# Minibinder variants against a barstar domain-containing protein

The target is a barstar (barnase inhibitor) domain-containing protein from Pseudomonadota.

Target sequence: MLLQTVRPNIVQAIRAFRVDDLLSAAQDLGHHFLYANLSSAQTKQEVLEGIAQAFLFPPHFGKNLDALHDCMTDLVNKSGSQSGFVVVLEQLPDSPRFDREAREQLLDVFRDAADFWGERKIPFRCFYSFQ

Starting binder: SRKERIKAMIAFKRKGVKKKVAKMSPEAGKRLMKKFNEIVERYNNGELTYEELQIELFSLLQEMIREIFKYKREQEAKNQ

This is the structural model for those sequences.
């Protein structure tokens, strides 16, 4: 119900949503929920490793943005016929070692993933917040 | 080799699972860690293909996330 007011394939700031409410909404829709809290990350490498650990991706996928893109498009291909995805990236760093350009490059990976799943008619919504 | 890469992948995922079970109730953590070990054992015994291993671990991830937020809500309710 909450998520039905949000475009099905989008990357946007969390804004007023609570992460708990996003989880509950994903459960209600039968969507997979992927969650990473990045509050202890300060560098690009730490962000990528944190995402890989949180999403249980292979360790080589925590090395660069192309590997992350491959993981996001290779998610459980046979898991659900009408499954969707809700992705939450909490507390992305804002530091000299992970600046605005690095953040936008990361978010572009998730935007590309949203487009990939959108072409397959599978909802993919990514929500983020900054430290 | 492929076998070495898969072993390394499992070890990395075990680290991620350990971090997650530390954030849920002790009872759920023990149960889900045991479930992780059982899934890996089935893969190592040839009972699961690599693809089935990935599917099972992704399903386990969903269970772990639910238990983490369930426990977080319970702890917040006790503090109010």
């Amino acid at each position: 119900m909450l998520l039905q007011t949000v475009r099905p394939n989008i990357v946007q700031a969390i804004r007023a949503f609570r992460v708990d409410d996003l989880l509950s909404a994903a459960q209600d829709l039968g969507h997979h929920f992927l969650y990473a809290n990045l509050s202890s990350a300060q560098t690009k490498q730490e962000v990528l490793e944190g995402i890989a650990q949180a999403f249980l991706f292979p360790p080589h996928f925590g090395k660069n943005l192309d590997a992350l893109h491959d993981c996001m498009t290779d998610l459980v291909n046979k898991s659900g016929s009408q499954s969707g995805f809700v992705v939450v990236l909490e507390q992305l760093p804002d530091s000299p070692r992970f600046d605005r350009e690095a953040r936008e490059q990361l978010l572009d990976v998730f935007r590309d993933a949203a487009d990939f799943w959108g072409e397959r008619k599978i909802p993919f919504r990514c929500f983020y917040s900054f430290q | 080799s492929r076998k070495e890469r898969i072993k390394a992948m499992i070890a990395f995922k075990r680290k991620g699972v350990k971090k997650k079970v530390a954030k849920m109730s002790p009872e759920a953590g023990k149960r889900l860690m045991k479930k992780f070990n059982e899934i890996v054992e089935r893969y190592n015994n040839g009972e699961l293909t690599y693809e089935e291993l990935q599917i099972e671990l992704f399903s386990l991830l969903q269970e772990m996330i639910r238990e983490i937020f369930k426990y977080k809500r319970e702890q917040e309710a006790k503090n109010q």

All structures and binding outcomes here are computed predictions, not measurements.

## Contacts along binder helices 1 and 3

The first variant, p.Phe69Leu, replaces a helix 3 ring that rests against the target's Val19, Leu23 and Tyr35. It underperforms the starting design in silico. The model cannot place it reliably, so its contacts are unknown, but leucine may be too small to cover this hydrophobic patch.

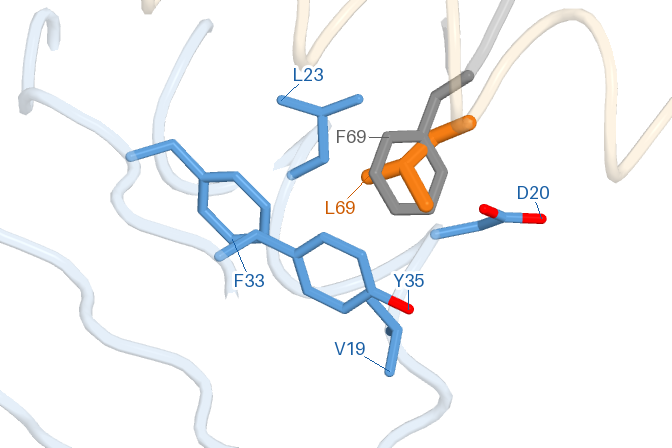
Close-up of p.Phe69Leu, with the old side chain gray, the new one orange, and target residues, including Val19, Leu23 and Tyr35, blue. In every panel, a dashed line is a polar contact in that particular model; the discussion ignores those that don't recur across predictions.

In p.Gln62Phe, the original glutamine lies against target His32 and hydrogen-bonds to the backbone of target Phe33. Predicted affinity decreases sharply. No dependable binding mode emerges, plausibly because phenylalanine cannot make that bond.

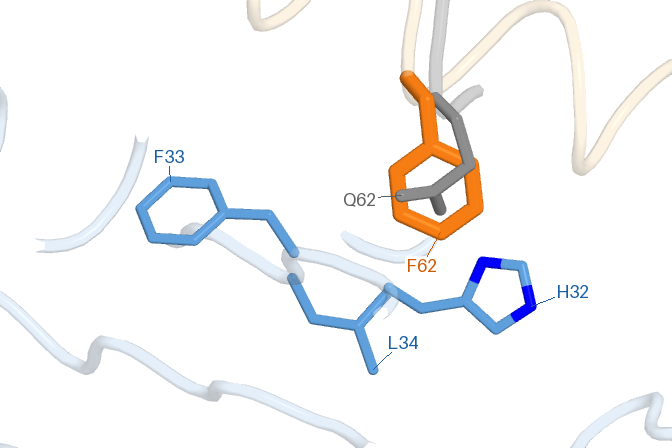
The p.Gln62Phe replacement beside target His32, Phe33 and Leu34.

On helix 1, p.Ala8Tyr/p.Lys13Tyr changes an alanine that grazes target Pro59 and a lysine that contacts target Leu56 and Phe57, hydrogen-bonding to the Leu56 backbone. The pair is predicted to impair binding. Neither tyrosine holds a contact, and neighboring helix 1 residues lose some of theirs, although helix 3 gains contacts with target Val76 and Phe33. The missing backbone bond may contribute.

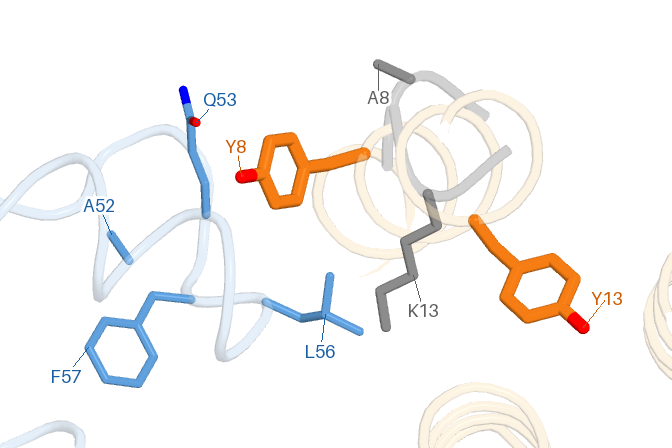
The p.Ala8Tyr/p.Lys13Tyr variant with target Ala52, Gln53, Leu56 and Phe57, the old binder overlaid on the new pose.

Next comes p.Met9Ile/p.Phe12Tyr/p.Leu61Phe/p.Arg73Lys. Binder Met9 touches target Pro58 and Pro59, while binder Phe12 covers those prolines plus Ala52, Gln53 and Phe57. Binder Leu61 meets target Phe55 and Leu56, and binder Arg73 forms a salt bridge with target Asp20. The result is a predicted loss. Lys73 keeps the bridge, but Ile9 only skims target Pro59, Tyr12 loses target Ala52 and Phe57, and Phe61 loses target Phe55. Looser packing is a likely cause, though no single replacement can be blamed.

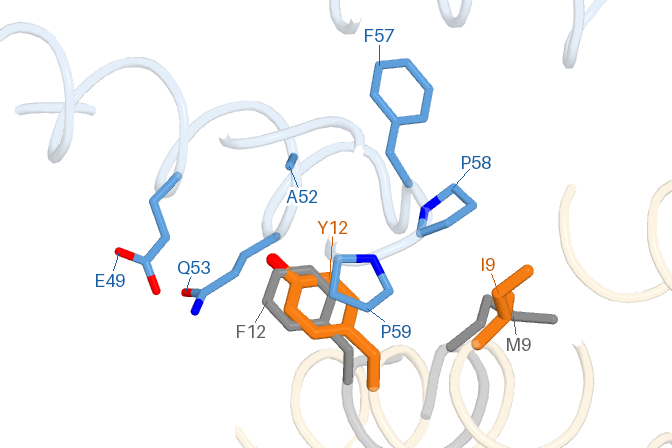
The p.Met9Ile/p.Phe12Tyr replacements near target Ala52, Gln53, Phe57, Pro58 and Pro59.

With p.Lys13Ile, only the lysine bonded to the target's Leu56 backbone changes. This variant is less likely to bind, by the model. Its placement is uncertain, but isoleucine's lack of a side-chain hydrogen-bond donor could explain the result.

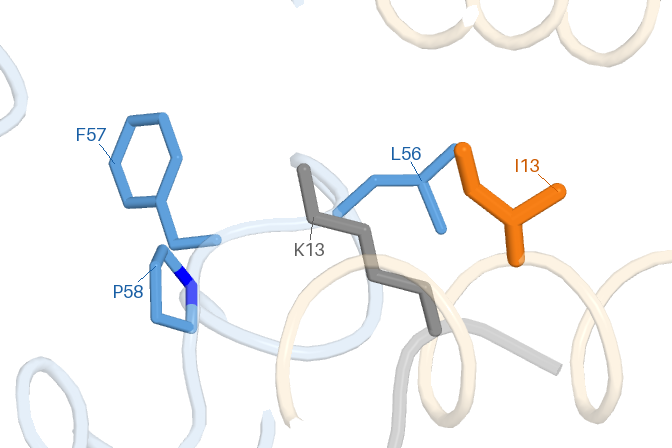
The p.Lys13Ile variant overlaid on the earlier pose, with target Leu56, Phe57 and Pro58.

## The edge of helix 1 and the hydrophobic contacts

The starting design is still the current lead, and p.Lys15Gly removes a side chain that only brushes target Gln53. Predicted binding is essentially unchanged. Glycine makes no lasting contact, suggesting that the lysine adds little.

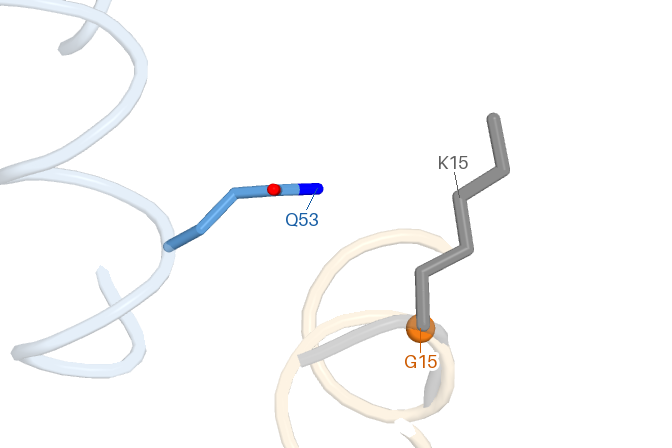
The p.Lys15Gly replacement beside target Gln53.

The variant p.Phe12Leu/p.Lys15Arg alters that peripheral lysine along with the ring spanning target Ala52, Gln53 and the proline loop. It underperforms in silico. There is no reliable complex to inspect. Since position 15 tolerates glycine, losing the ring is the likelier cause, although arginine is not tested alone.

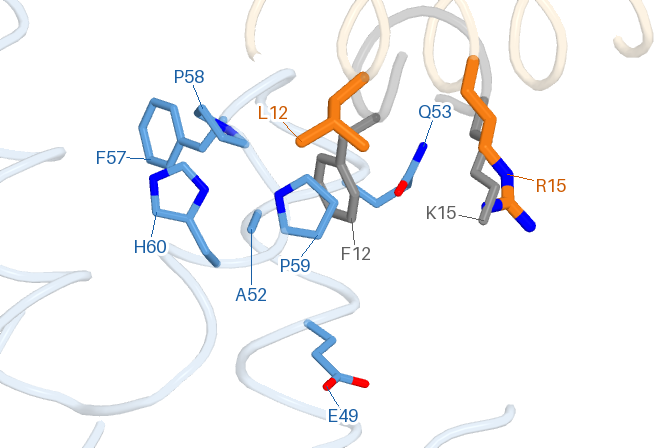
The p.Phe12Leu/p.Lys15Arg pair with target Ala52, Gln53, Phe57, Pro58 and Pro59.

On helix 3, p.Phe69Val replaces the ring over target Val19, Leu23 and Tyr35. Predicted affinity decreases. As with leucine, the model settles on no clear arrangement, consistent with this patch needing a larger side chain.

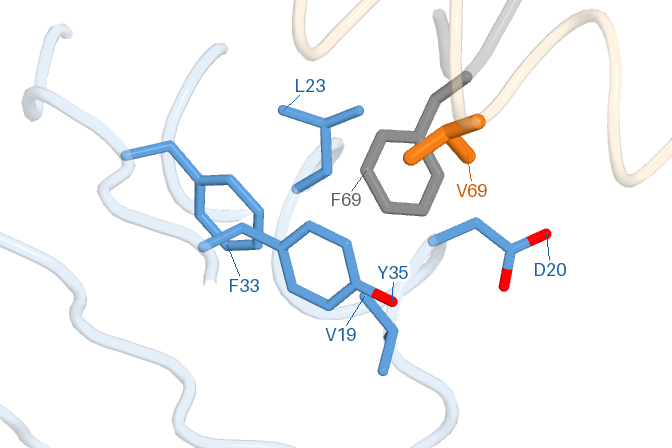
The p.Phe69Val replacement among target Val19, Asp20, Leu23, Phe33 and Tyr35.

In p.Lys13Ala/p.Lys15Asn, the lysine bonded to target Leu56 and the lysine near target Gln53 both become shorter. This is a predicted loss. Neither new residue keeps a contact, and the binder shifts. Helix 1 loses target Ala52 and Pro58, while helix 3 picks up target Tyr35 and a hydrogen bond to target Gln27. Position 13 probably helps hold helix 1 in place.

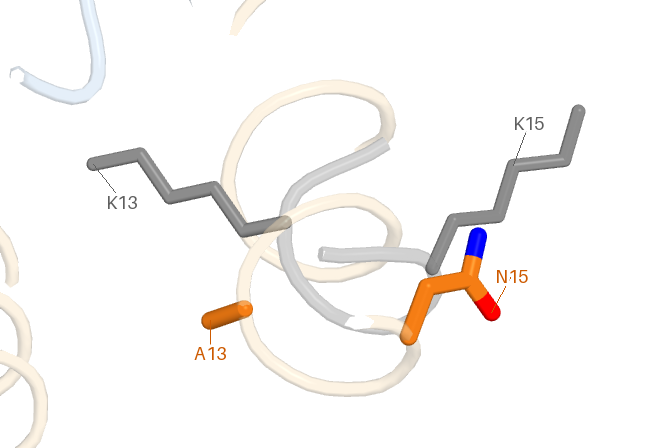
The p.Lys13Ala/p.Lys15Asn variant, with the old binder overlaid on the new pose.

The pair p.Phe12Tyr/p.Leu61Arg changes the ring at the target's prolines and the leucine against target Phe55 and Leu56. It is predicted to impair binding severely. The model finds no trustworthy placement. Putting a charge against hydrophobic residues is a plausible cause, though the arginine's effect is not isolated.

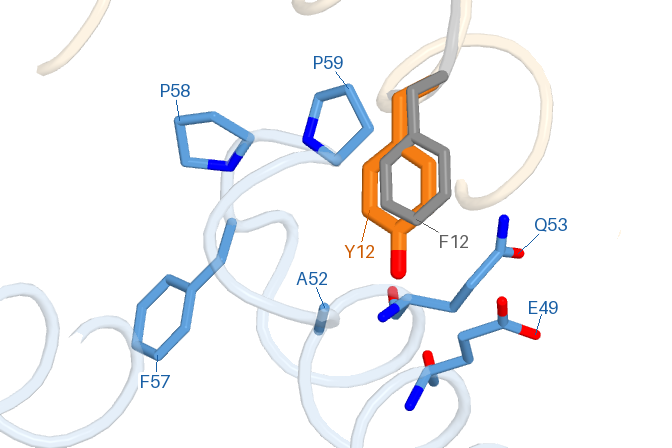
The p.Phe12Tyr replacement overlaid on the earlier pose, near target Ala52, Gln53, Pro58 and Pro59.

## Helix 3 at the target's His32 strand

With p.Phe58Gln, an amide replaces a ring lying against target His32 and Leu34. Predicted affinity increases greatly, and this becomes the current lead. Binder Gln58 hydrogen-bonds to target His32 and the target's Phe55 backbone. Binder Gln62 also gains a bond to that histidine and packing against target Phe33. The amide seems to satisfy polar groups that the ring could only cover.

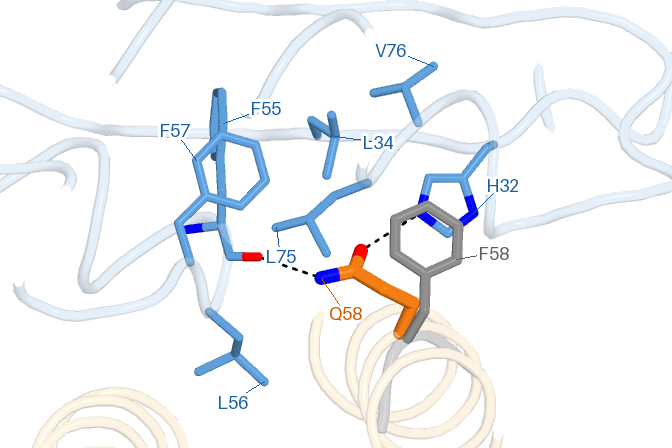
The p.Phe58Gln replacement with target His32, Leu34, Phe55 and their neighbors.

On that background, p.Gln62Phe/p.Ile65Leu replaces the glutamine bonded to target His32 and Phe33 and an isoleucine touching target Leu23 and Phe33. The variant is far less likely to bind, by the model. Its contacts cannot be assigned, but the result echoes p.Gln62Phe alone, so lost hydrogen bonds may be explanation enough. The effect of Leu65 remains unknown.

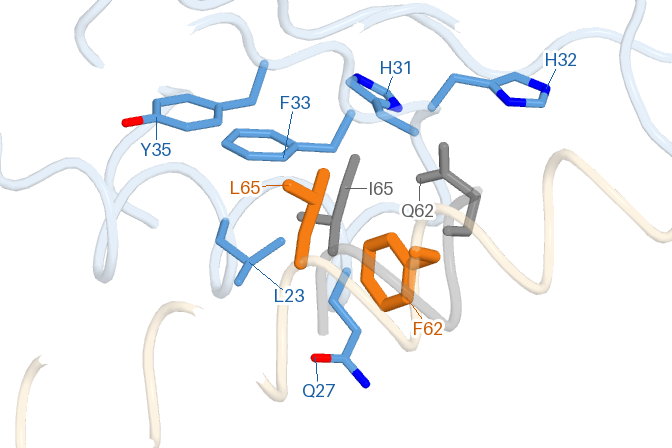
The p.Gln62Phe/p.Ile65Leu pair near target Leu23, Gln27, His32 and Phe33.

## Helix 1 along the target's proline loop

In p.Phe12Tyr/p.Lys13Gln, the old ring touches target Glu49, Ala52, Gln53 and both prolines, while the lysine meets target Leu56 and Phe57. The pair outperforms the current lead in silico and is carried forward with Gln58. Tyr12 keeps target Gln53 and the prolines. Gln13 preserves the bond to the target's Leu56 backbone and lies against target Phe57 and Pro58, while binder Lys20 loses its bond to target Gln53.

Glutamine probably suits position 13 because, like lysine, it offers a donor on a flexible side chain. Still, the contacts do not clearly explain the gain, and neither replacement can be credited alone.

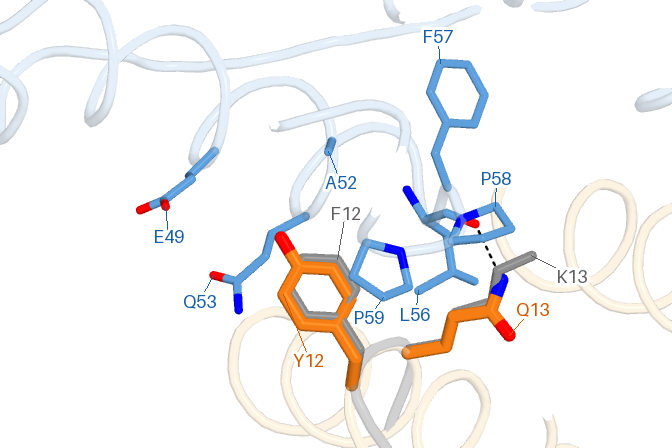
The p.Phe12Tyr/p.Lys13Gln pair beside target Gln53, Leu56, Phe57, Pro58 and Pro59.

The variant p.Met9Gln/p.Lys20His/p.Glu51Asp/p.Leu57Phe spans both helices. Binder Met9 rests on the target's prolines, and binder Lys20 contacts target Ala54 and bonds to its backbone. Binder Glu51 and Leu57 only graze target Asn77 and Leu56, respectively. The outcome is a predicted gain, and all four replacements join the current lead. Each new residue makes essentially its predecessor's contacts, which leaves the improvement unexplained.

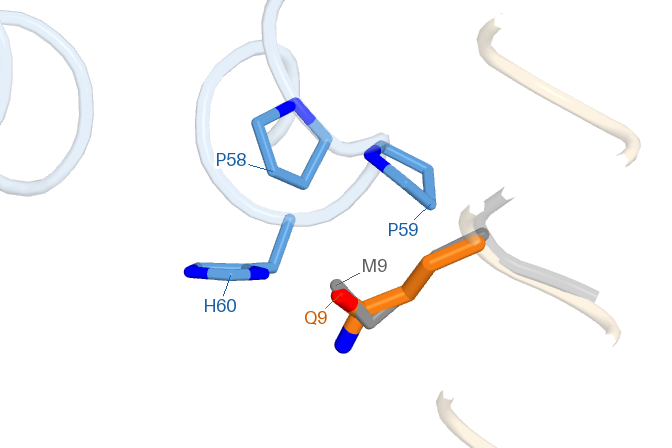
The p.Met9Gln replacement next to target Pro58, Pro59 and His60.

## Helix 3 from the target's His32 to Asp20

With p.Gln62Trp, a bulky indole replaces the amide bonded to target His32 and the Phe33 backbone. Predicted affinity decreases. Tryptophan lies against target Leu23, Gln27 and Phe33 but makes neither bond, while binder Ile65 loses target Leu23 and binder Arg66 loses target Gln27. The new packing apparently cannot make up for what it displaces.

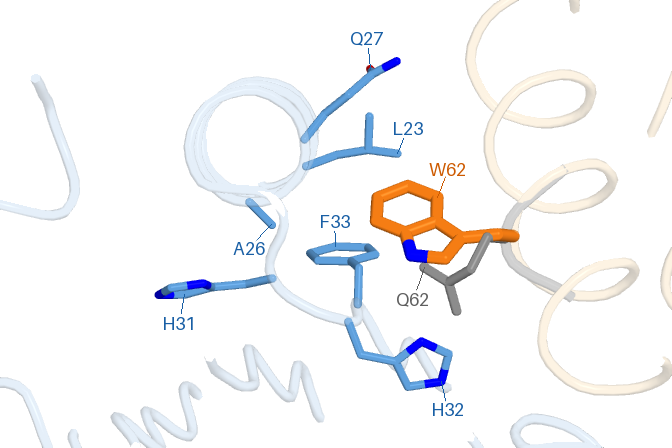
The p.Gln62Trp replacement among target Leu23, Gln27, His32 and Phe33.

The p.Phe69Val replacement is now made in the current lead, where the ring contacts target Val19, Asp20, Leu23 and Tyr35. It again underperforms in silico. Of these target residues, valine reaches only Leu23, supporting the idea that the patch needs a broad side chain.

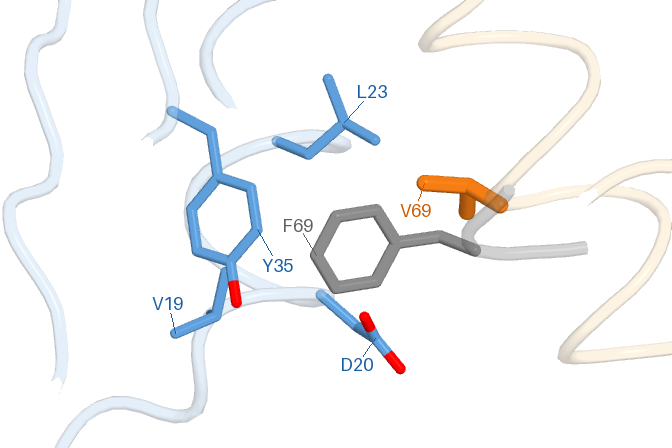
The p.Phe69Val replacement with target Val19, Asp20, Leu23 and Tyr35.

In p.Arg66Lys/p.Arg73Met, the first arginine leans on target Gln27 and the second forms the salt bridge with target Asp20. Predicted binding stays about level, so the current lead is kept. Lys66 hardly reaches the glutamine, and Met73 touches the aspartate without a charge pair. The bridge may contribute little, as is common for exposed ion pairs.

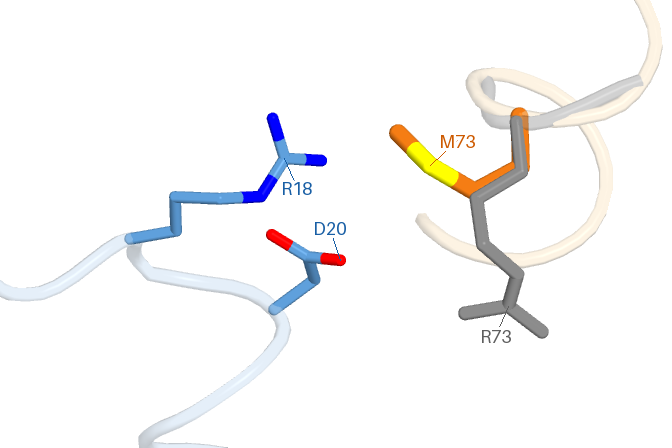
The p.Arg73Met replacement near target Arg18 and Asp20.

## The whole interface

The best design overall carries p.Met9Gln/p.Phe12Tyr/p.Lys13Gln/p.Lys20His/p.Glu51Asp/p.Leu57Phe/p.Phe58Gln. It far outperforms the start in silico, and its interface is modelled with confidence.

Final binder: SRKERIKAQIAYQRKGVKKHVAKMSPEAGKRLMKKFNEIVERYNNGELTYDELQIEFQSLLQEMIREIFKYKREQEAKNQ

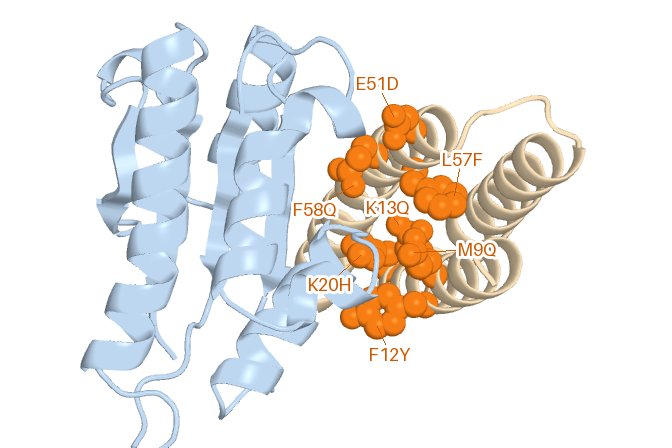
The final complex, with the target pale blue, the binder pale orange and side chains that differ from the start as orange spheres.

The predictions favor hydrogen bonds to the target's backbone and His32, flanked by hydrophobic packing. On binder helix 3, that means glutamine at 58, the clearest single gain, and at 62. Around them, binder Leu61 covers target Phe55 and Leu56, binder Ile65 meets target Leu23 and Phe33, and a broad ring at 69 spans the target's Val19, Leu23 and Tyr35 patch.

On helix 1, they favor an aromatic residue at 12 against the target's prolines and a flexible donor at 13 for the target's Leu56 backbone. Binder Gln9 and His20 preserve the neighboring contacts, while positions 15, 66 and 73 appear more tolerant of change.

The model disfavors aromatics in place of the glutamines at 58 and 62, smaller aliphatic residues at 69, and side chains at 13 that give up the backbone bond. On evidence from combined replacements only, leucine at 12 and arginine at 61 are also best avoided.